Scientist: The target is an (S)-ureidoglycine aminohydrolase cupin domain-containing protein from Gammaproteobacteria.

Target sequence: MNDQGILLERNPSPMKLEVMGVENWGIWKKEKSTFPWTYNQQETCYITRGRFIVTPEGGEPMEFRRGDLITFPEGMKCTWEIIEDVEKYYDFQ

Starting antibody Fv, numbered sequentially along each chain: VH: QVQLVQSGAEVKKPGASVKVSCKAFGYTFTNYVIHWVRQAPGQGLEWVGWINLYRGYTNYAQKFQGRVTMTRDTSISTAYMELSRLRSDDTAVYYCARSSYDDPPFDIWGQGTMVTVSS VL: DIQMTQSPSSVSASVGDRVTIACRASESVTDDLNWYQQRPGKAPQLLIYAASNLQSGVPSRFSGSGSGTDFTLTINSLQPEDFATYYCQQVYSTPVTFGGGTKLEIK

Folding the sequences together gives this model.
Amino acid sequence: MNDQGILLERNPSPMKLEVMGVENWGIWKKEKSTFPWTYNQQETCYITRGRFIVTPEGGEPMEFRRGDLITFPEGMKCTWEIIEDVEKYYDFQ
Amino acid sequence: QVQLVQSGAEVKKPGASVKVSCKAFGYTFTNYVIHWVRQAPGQGLEWVGWINLYRGYTNYAQKFQGRVTMTRDTSISTAYMELSRLRSDDTAVYYCARSSYDDPPFDIWGQGTMVTVSS
Amino acid sequence: DIQMTQSPSSVSASVGDRVTIACRASESVTDDLNWYQQRPGKAPQLLIYAASNLQSGVPSRFSGSGSGTDFTLTINSLQPEDFATYYCQQVYSTPVTFGGGTKLEIK
Repeated sequence: MNDQGILLERNPSPMKLEVMGVENWGIWKKEKSTFPWTYNQQETCYITRGRFIVTPEGGEPMEFRRGDLITFPEGMKCTWEIIEDVEKYYDFQ
Repeated sequence: QVQLVQSGAEVKKPGASVKVSCKAFGYTFTNYVIHWVRQAPGQGLEWVGWINLYRGYTNYAQKFQGRVTMTRDTSISTAYMELSRLRSDDTAVYYCARSSYDDPPFDIWGQGTMVTVSS
Repeated sequence: DIQMTQSPSSVSASVGDRVTIACRASESVTDDLNWYQQRPGKAPQLLIYAASNLQSGVPSRFSGSGSGTDFTLTINSLQPEDFATYYCQQVYSTPVTFGGGTKLEIK
């Protein structure tokens, strides 16, 4: 967990992804772009394709990629920069 | 104080069904997964399946697919395993055990429920 | 499915002995390997998780090592209460599978 409350696990085991039910989550796709985002709910997501940077308001940029399991905290305002087209599974808490 | 408490022993005839309960105490139920593991007399441990307690997703070992149903009631922190079309080789102690989503060891086990299937 | 092979299937040893139990996976499970102790008539109890981490409350005479496919549980200075059956377990992928068990008999 970084100073902004982002949790990151790289390349979690198949078992972990299975018990979390990742394959039953929503699917999101986004092409190369830059956009602001506000997390009105905590989001956990698993990245199946691409690379992107999330820069929290007032915080340091973090880069994410295929194989990352990420939890973004409720209330975080940020900027997303998609470097390579992204595909992810996501679930809201 | 953290514990899993299972329902009592059952004696069943072949062809019947059994439903075993597993009640959690001392922790936030939906933050975990419940696994079911059985052990026939004198035998090793055999995994039956898991249930995700937050969303209700399940995964069953192939040999039980079609005969087992895992459910939960989050209002009473209780998981259930129902096994149908029982046969004599289903005689075993059935355990529930928890794991976290972050770390998959089974750190807390129920006391076990003996299910005996005999004519 | 990932098969877990334990050896030996049983061992007799004296109090104070060092005992080593091996567990081999049919394919890599990384460090997603756990060890359990089961005393007669009781539920299994977690000893070691993630190959080498000692569970809270477990005596320091227990240790685990290995990664990938080859794993070892070691009991240093065997005590009378260590009479039990020991199981390895992979939790890398579904289906979860256990080794066949090692029965430890204390002379």

All structures and effects on binding here are computed, not measured.

The first step makes two substitutions, R to S at VH position 55 in CDR-H2 and Y to F at VL position 92 in CDR-L3. What is the expected effect on binding?

Colleague: They are expected to diminish it. VH R55 forms a salt bridge with target D91, while VL Y92 rests against target S13 and P14 and makes a backbone-to-backbone hydrogen bond with target M15. The variant cannot be placed reliably, and neither substitution can be blamed alone. The starting design remains the template, the one each step builds on.

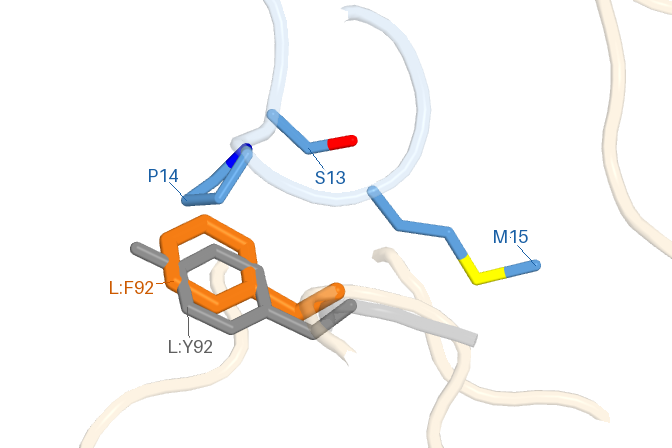
Y to F at VL position 92 near target S13, P14 and M15, with the old side chain gray, the new one orange and target residues blue. Throughout, dashed lines are the polar contacts of just the one model drawn; the text counts only contacts that most of the models share.

Scientist: What affinity change is expected for V to W at VL position 91, in CDR-L3?

Colleague: None to speak of. Valine only grazes target S13 and M15. Tryptophan packs against that methionine, but to no evident benefit, so the template stays.

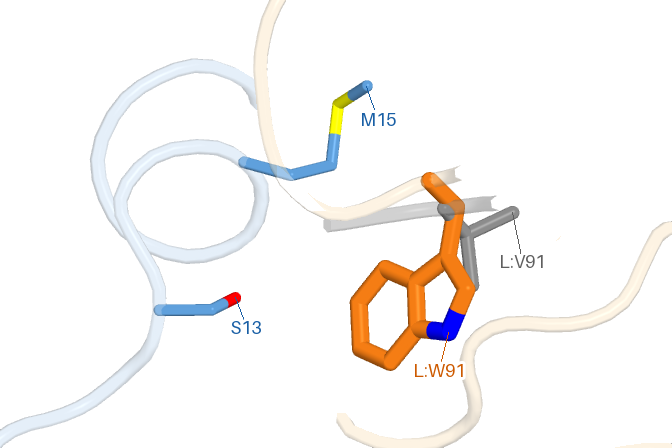
V to W at VL position 91, with target S13 and M15.

Scientist: Is binding diminished by Y to M at VL position 92?

Colleague: Yes, it is predicted to be. Methionine keeps the backbone bond to target M15 and the packing against P14, but loses target S13. A flat ring may suit this surface better than a flexible chain. Tyrosine stays.

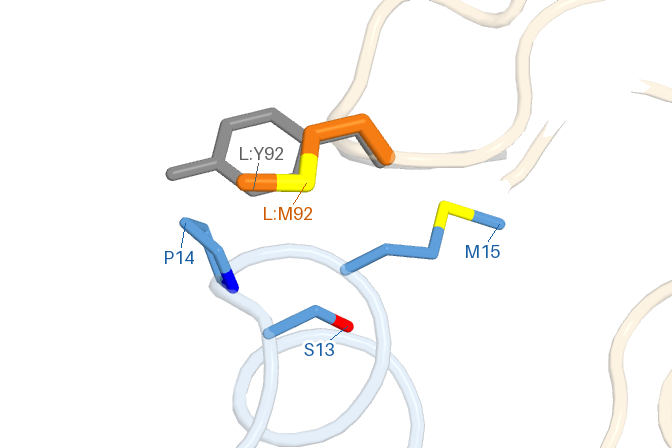
Y to M at VL position 92, with target S13, P14 and M15.

Scientist: How should T to S at VL position 94, in CDR-L3, affect binding?

Colleague: It is expected to enhance binding, and this variant becomes the template. Both side chains hydrogen-bond to target E18, but serine adds a bond from its backbone. Dropping threonine's methyl group may let the loop settle closer to the glutamate, although VL V96 loses its packing against target M15.

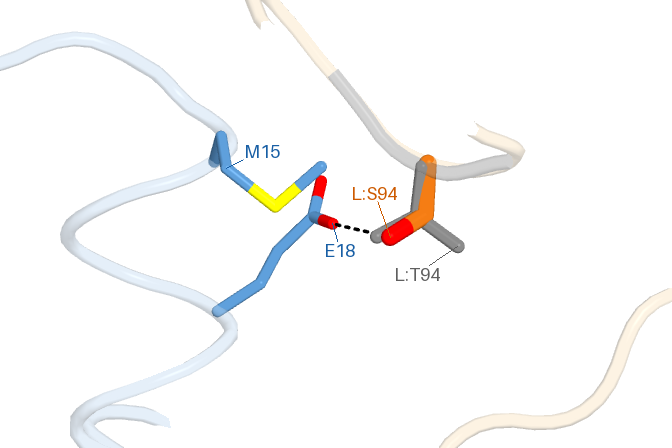
T to S at VL position 94, with target M15 and E18.

Scientist: What is the expected affinity change for Y to Q at VH position 54, in CDR-H2?

Colleague: Essentially none, so the template stands. Tyrosine just brushes target Q93, and glutamine makes no lasting contact. Neighbouring VH R55 loses a hydrogen bond it makes in the template to the backbone of target F92, apparently at little cost.

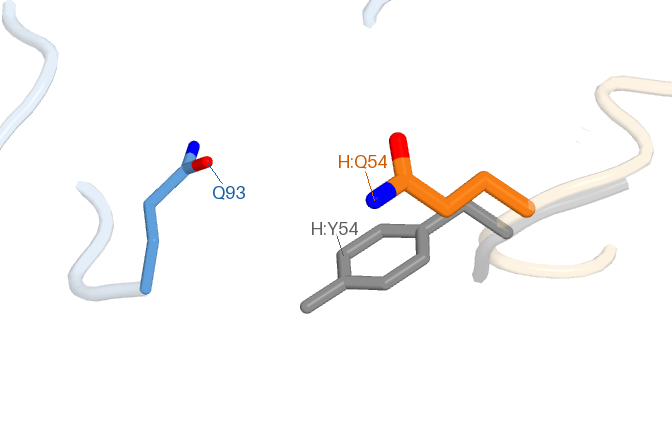
Y to Q at VH position 54, with target Q93.

Scientist: Is binding diminished by V to Q at VH position 33, in CDR-H1, together with R to N at VH position 55?

Colleague: Yes, greatly, according to the prediction, and neither is kept. In the template, VH V33 packs against target V19, and VH R55 holds target D91 and the F92 backbone. The variant has no trustworthy binding geometry. A polar group beside a hydrophobic residue and a missing positive charge could both hurt, but this step cannot separate them.

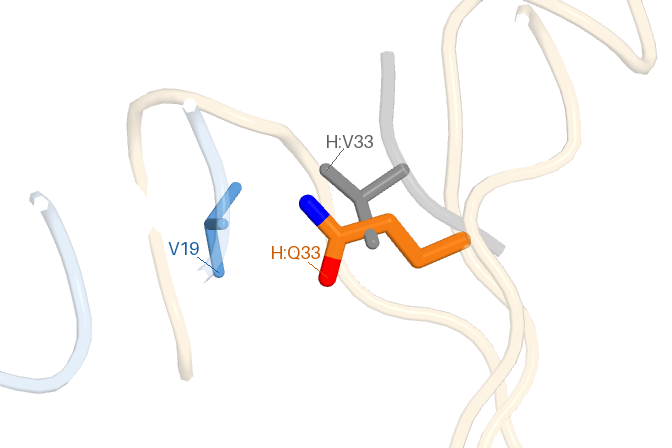
V to Q at VH position 33, with target V19.

Scientist: What effect is expected from N to H at VH position 52, in CDR-H2?

Colleague: Weaker predicted binding, so asparagine stays. Its amide hydrogen-bonds to the backbone of target V19, whereas histidine merely skims target V19 and M20. VL V96 regains target M15, but VH R55 loses its bond to target F92 and VH D102 its salt bridge with target K16. The larger ring may shift the whole fit.

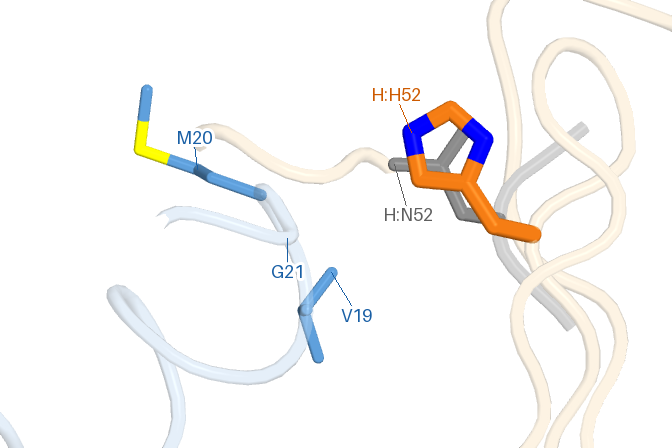
N to H at VH position 52, with target V19, M20 and G21.

Scientist: How is affinity expected to change with V to F at VH position 33 plus Y to E at VH position 54?

Colleague: A decrease is predicted, and the template stays. Phenylalanine packs against target V19 as valine does. Glutamate gives up tyrosine's faint touch on target Q93, and VH R55 loses its bond to target F92. Similar losses are tolerated with glutamine at VH position 54, so the added bulk or the negative charge may be responsible.

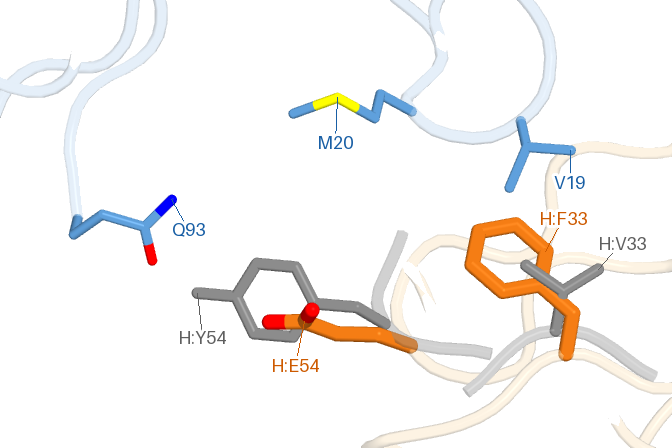
V to F at VH position 33 and Y to E at VH position 54, with target V19, M20 and Q93.

Scientist: Does D to Y at VL position 32, in CDR-L1, diminish binding?

Colleague: No, modelled binding is about the same. Aspartate hardly reaches target S13, and tyrosine lies against it, but VL Y92 loses its own contact there. One contact seems to replace another, and the template is unchanged.

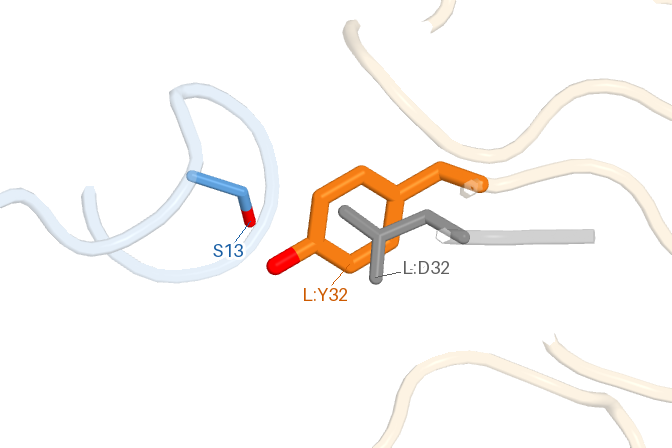
D to Y at VL position 32, with target S13.

Scientist: What is the expected effect of P to A at VH position 105, in CDR-H3, with S to K at VL position 93, in CDR-L3?

Colleague: The pair is expected to enhance binding, and both enter the template. The contacts do not explain why. Neither residue at VH position 105 engages the target steadily, lysine packs against target P14 as serine does, and VL Y92 loses target S13. Neither substitution can be credited alone.

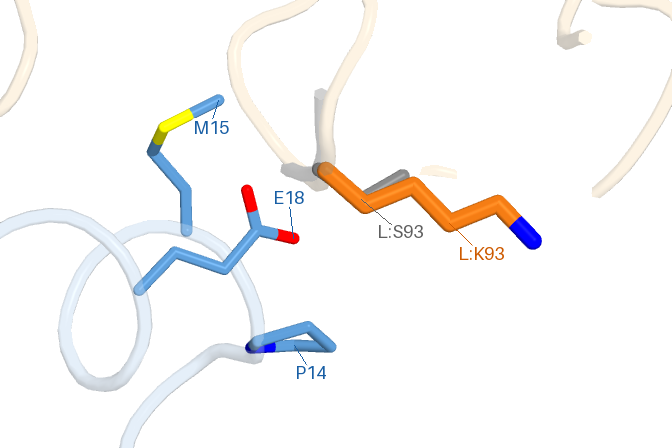
S to K at VL position 93, with target P14, M15 and E18.

Scientist: What affinity change is expected for Y to S at VH position 57, in CDR-H2, with V to F at VL position 96, in CDR-L3?

Colleague: A large predicted decrease, so neither is kept. VH Y57 lies against target G21 and N24, and VL V96 only brushes target M15. The variant's placement is too uncertain to give contacts. Removing one ring may cost packing and adding the other may crowd the interface, but their shares are unknown.

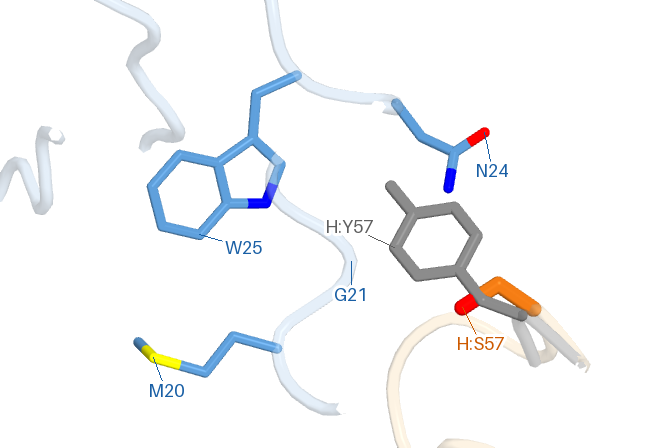
Y to S at VH position 57, with the variant laid onto the template's pose, near target M20, G21, N24 and W25.

Scientist: Is binding diminished by R to L at VH position 55 with V to I at VL position 91?

Colleague: Yes, in the prediction, and the template stands. Leucine grazes target M20 and cannot replace arginine's bonds to target D91 and F92. Isoleucine packs against target M15, which valine scarcely reaches, and VL Y92 regains target S13. The lost polar contacts probably outweigh that packing, though the substitutions are not isolated.

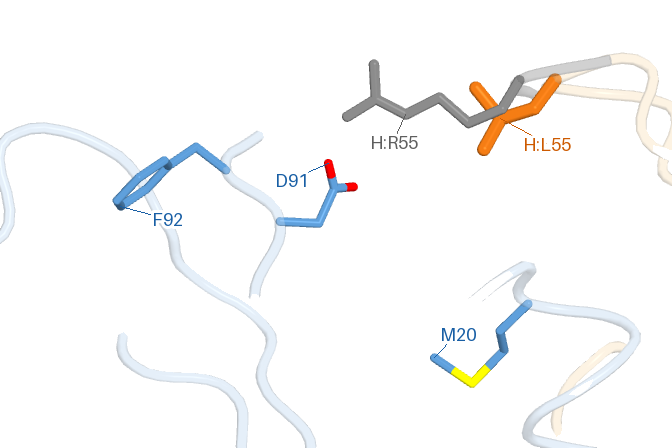
R to L at VH position 55, with target M20, D91 and F92.

Scientist: How should Y to W at VL position 92 affect binding?

Colleague: It is expected to have no real effect, so tyrosine stays. Tryptophan keeps the packing against target P14 and the backbone bond to M15, and also reaches target S13. Given methionine's result, an aromatic ring seems to matter more than that extra contact.

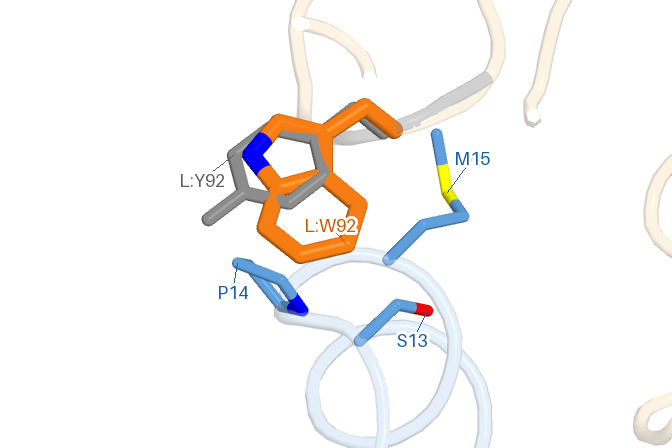
Y to W at VL position 92, with target S13, P14 and M15.

Scientist: What is the expected affinity change for S to H at VH position 99, in CDR-H3?

Colleague: An increase is predicted, and histidine joins the template. Serine has no persistent contact, while histidine packs against target M15 and V19. The ring probably fills space beside these hydrophobic helix residues that serine is too short to reach.

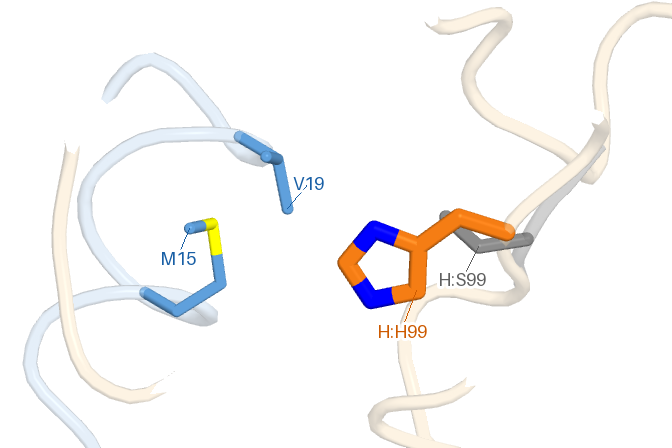
S to H at VH position 99, with target M15 and V19.

Scientist: Is binding diminished by S to R at VL position 94?

Colleague: Yes, computed binding falls, so serine stays. Arginine packs against target E18 and forms a salt bridge with it, in place of serine's side-chain and backbone hydrogen bonds. VL K93 recovers a contact with target P14 that the current template lacks, but VH H99 loses target M15. A close fit seems to count for more here than opposite charge.

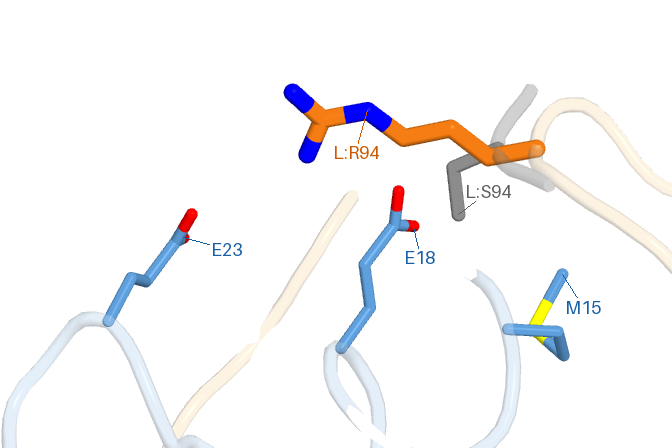
S to R at VL position 94, with target M15, E18 and E23.

Scientist: What effect is expected from D to Y at VH position 102, in CDR-H3?

Colleague: It is expected to diminish binding, and is not kept. Aspartate forms a salt bridge with target K16, though it sits near the like charge of target E9. Tyrosine makes only glancing contact with the lysine. The salt bridge appears to be worth more than relief from that repulsion.

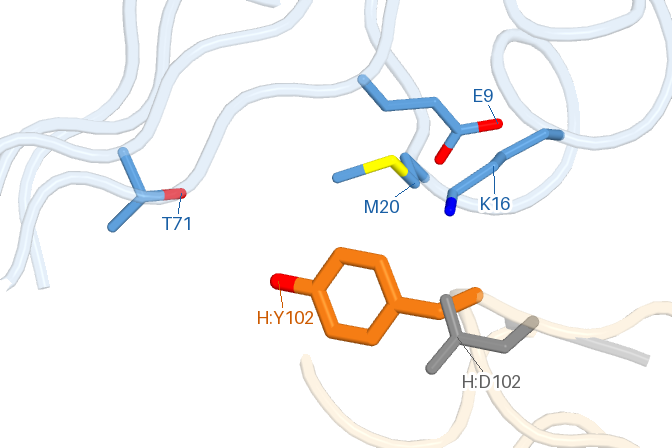
D to Y at VH position 102, with target E9, K16, M20 and T71.

Scientist: How is affinity expected to change with Y to E at VH position 57?

Colleague: It is predicted to decrease, so tyrosine stays. Glutamate hydrogen-bonds to target N24 but gives up the ring's packing against target G21 and N24. VH R55 also loses its bond to target F92, while VL K93 regains target P14. Glycine leaves the backbone exposed, which a broad ring probably covers better.

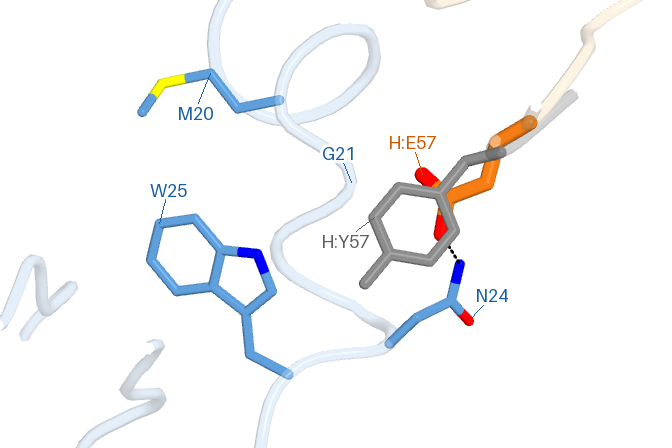
Y to E at VH position 57, with target M20, G21, N24 and W25.

Scientist: Does R to D at VH position 55 diminish binding?

Colleague: Yes, predicted binding drops sharply, and arginine stays. Aspartate loses the bonds to target D91 and F92 and finds no stable partner. Packing also goes between VH Y57 and target G21, VH H99 and target V19, and VH Y101 and target M20. Repulsion from target D91 may unsettle the wider interface.

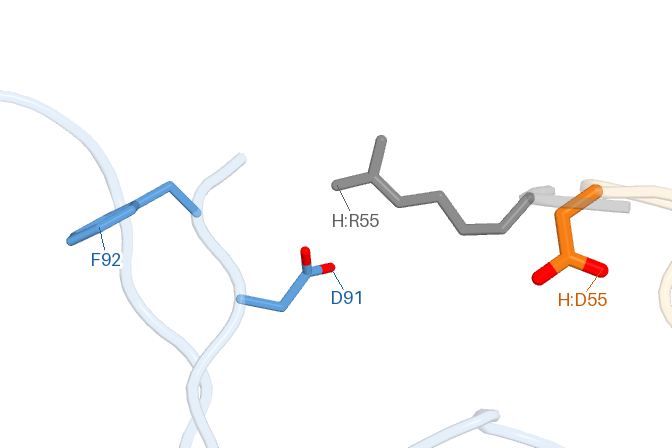
R to D at VH position 55, with target D91 and F92.

Scientist: Which variant ranks highest overall?

Colleague: The one with S to H at VH position 99, P to A at VH position 105, S to K at VL position 93 and T to S at VL position 94. It is predicted to bind far better than the starting design, with a confidently modelled interface.

Its sequence: VH: QVQLVQSGAEVKKPGASVKVSCKAFGYTFTNYVIHWVRQAPGQGLEWVGWINLYRGYTNYAQKFQGRVTMTRDTSISTAYMELSRLRSDDTAVYYCARHSYDDPAFDIWGQGTMVTVSS VL: DIQMTQSPSSVSASVGDRVTIACRASESVTDDLNWYQQRPGKAPQLLIYAASNLQSGVPSRFSGSGSGTDFTLTINSLQPEDFATYYCQQVYKSPVTFGGGTKLEIK

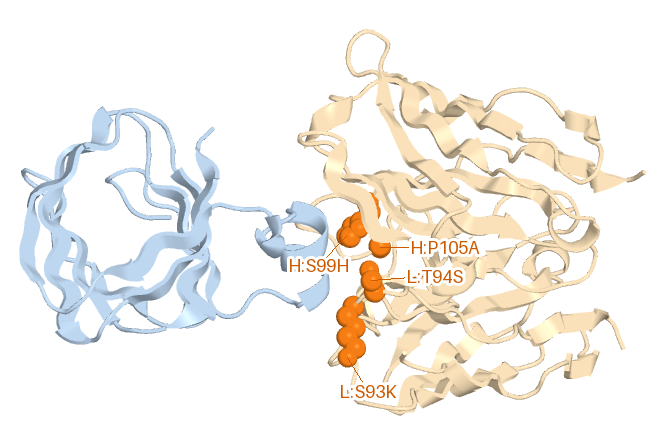
The whole final complex, with the target pale blue, the binder pale orange and side chains that differ from the start as orange spheres.

Scientist: What does this target want from a binder?

Colleague: The predictions favor close packing around the target's helical M15, V19 and M20, supplied by VH V33 and the rings of VH W50, H99 and Y101. They also favor aromatic side chains nearby: tyrosine at VH position 57 over target G21 and N24, and tyrosine or tryptophan at VL position 92 against target P14.

For polar contacts, they favor VH R55 for target D91 and VH D102 for target K16, along with compact hydrogen-bonding residues, VH N52 for the target V19 backbone and VL S94 for target E18. They argue against removing either salt bridge, enlarging those compact residues or giving up the rings at VH position 57 and VL position 92, and especially against a negative charge at VH position 55. Extra bulk at VL position 32 or 91 brings no predicted gain.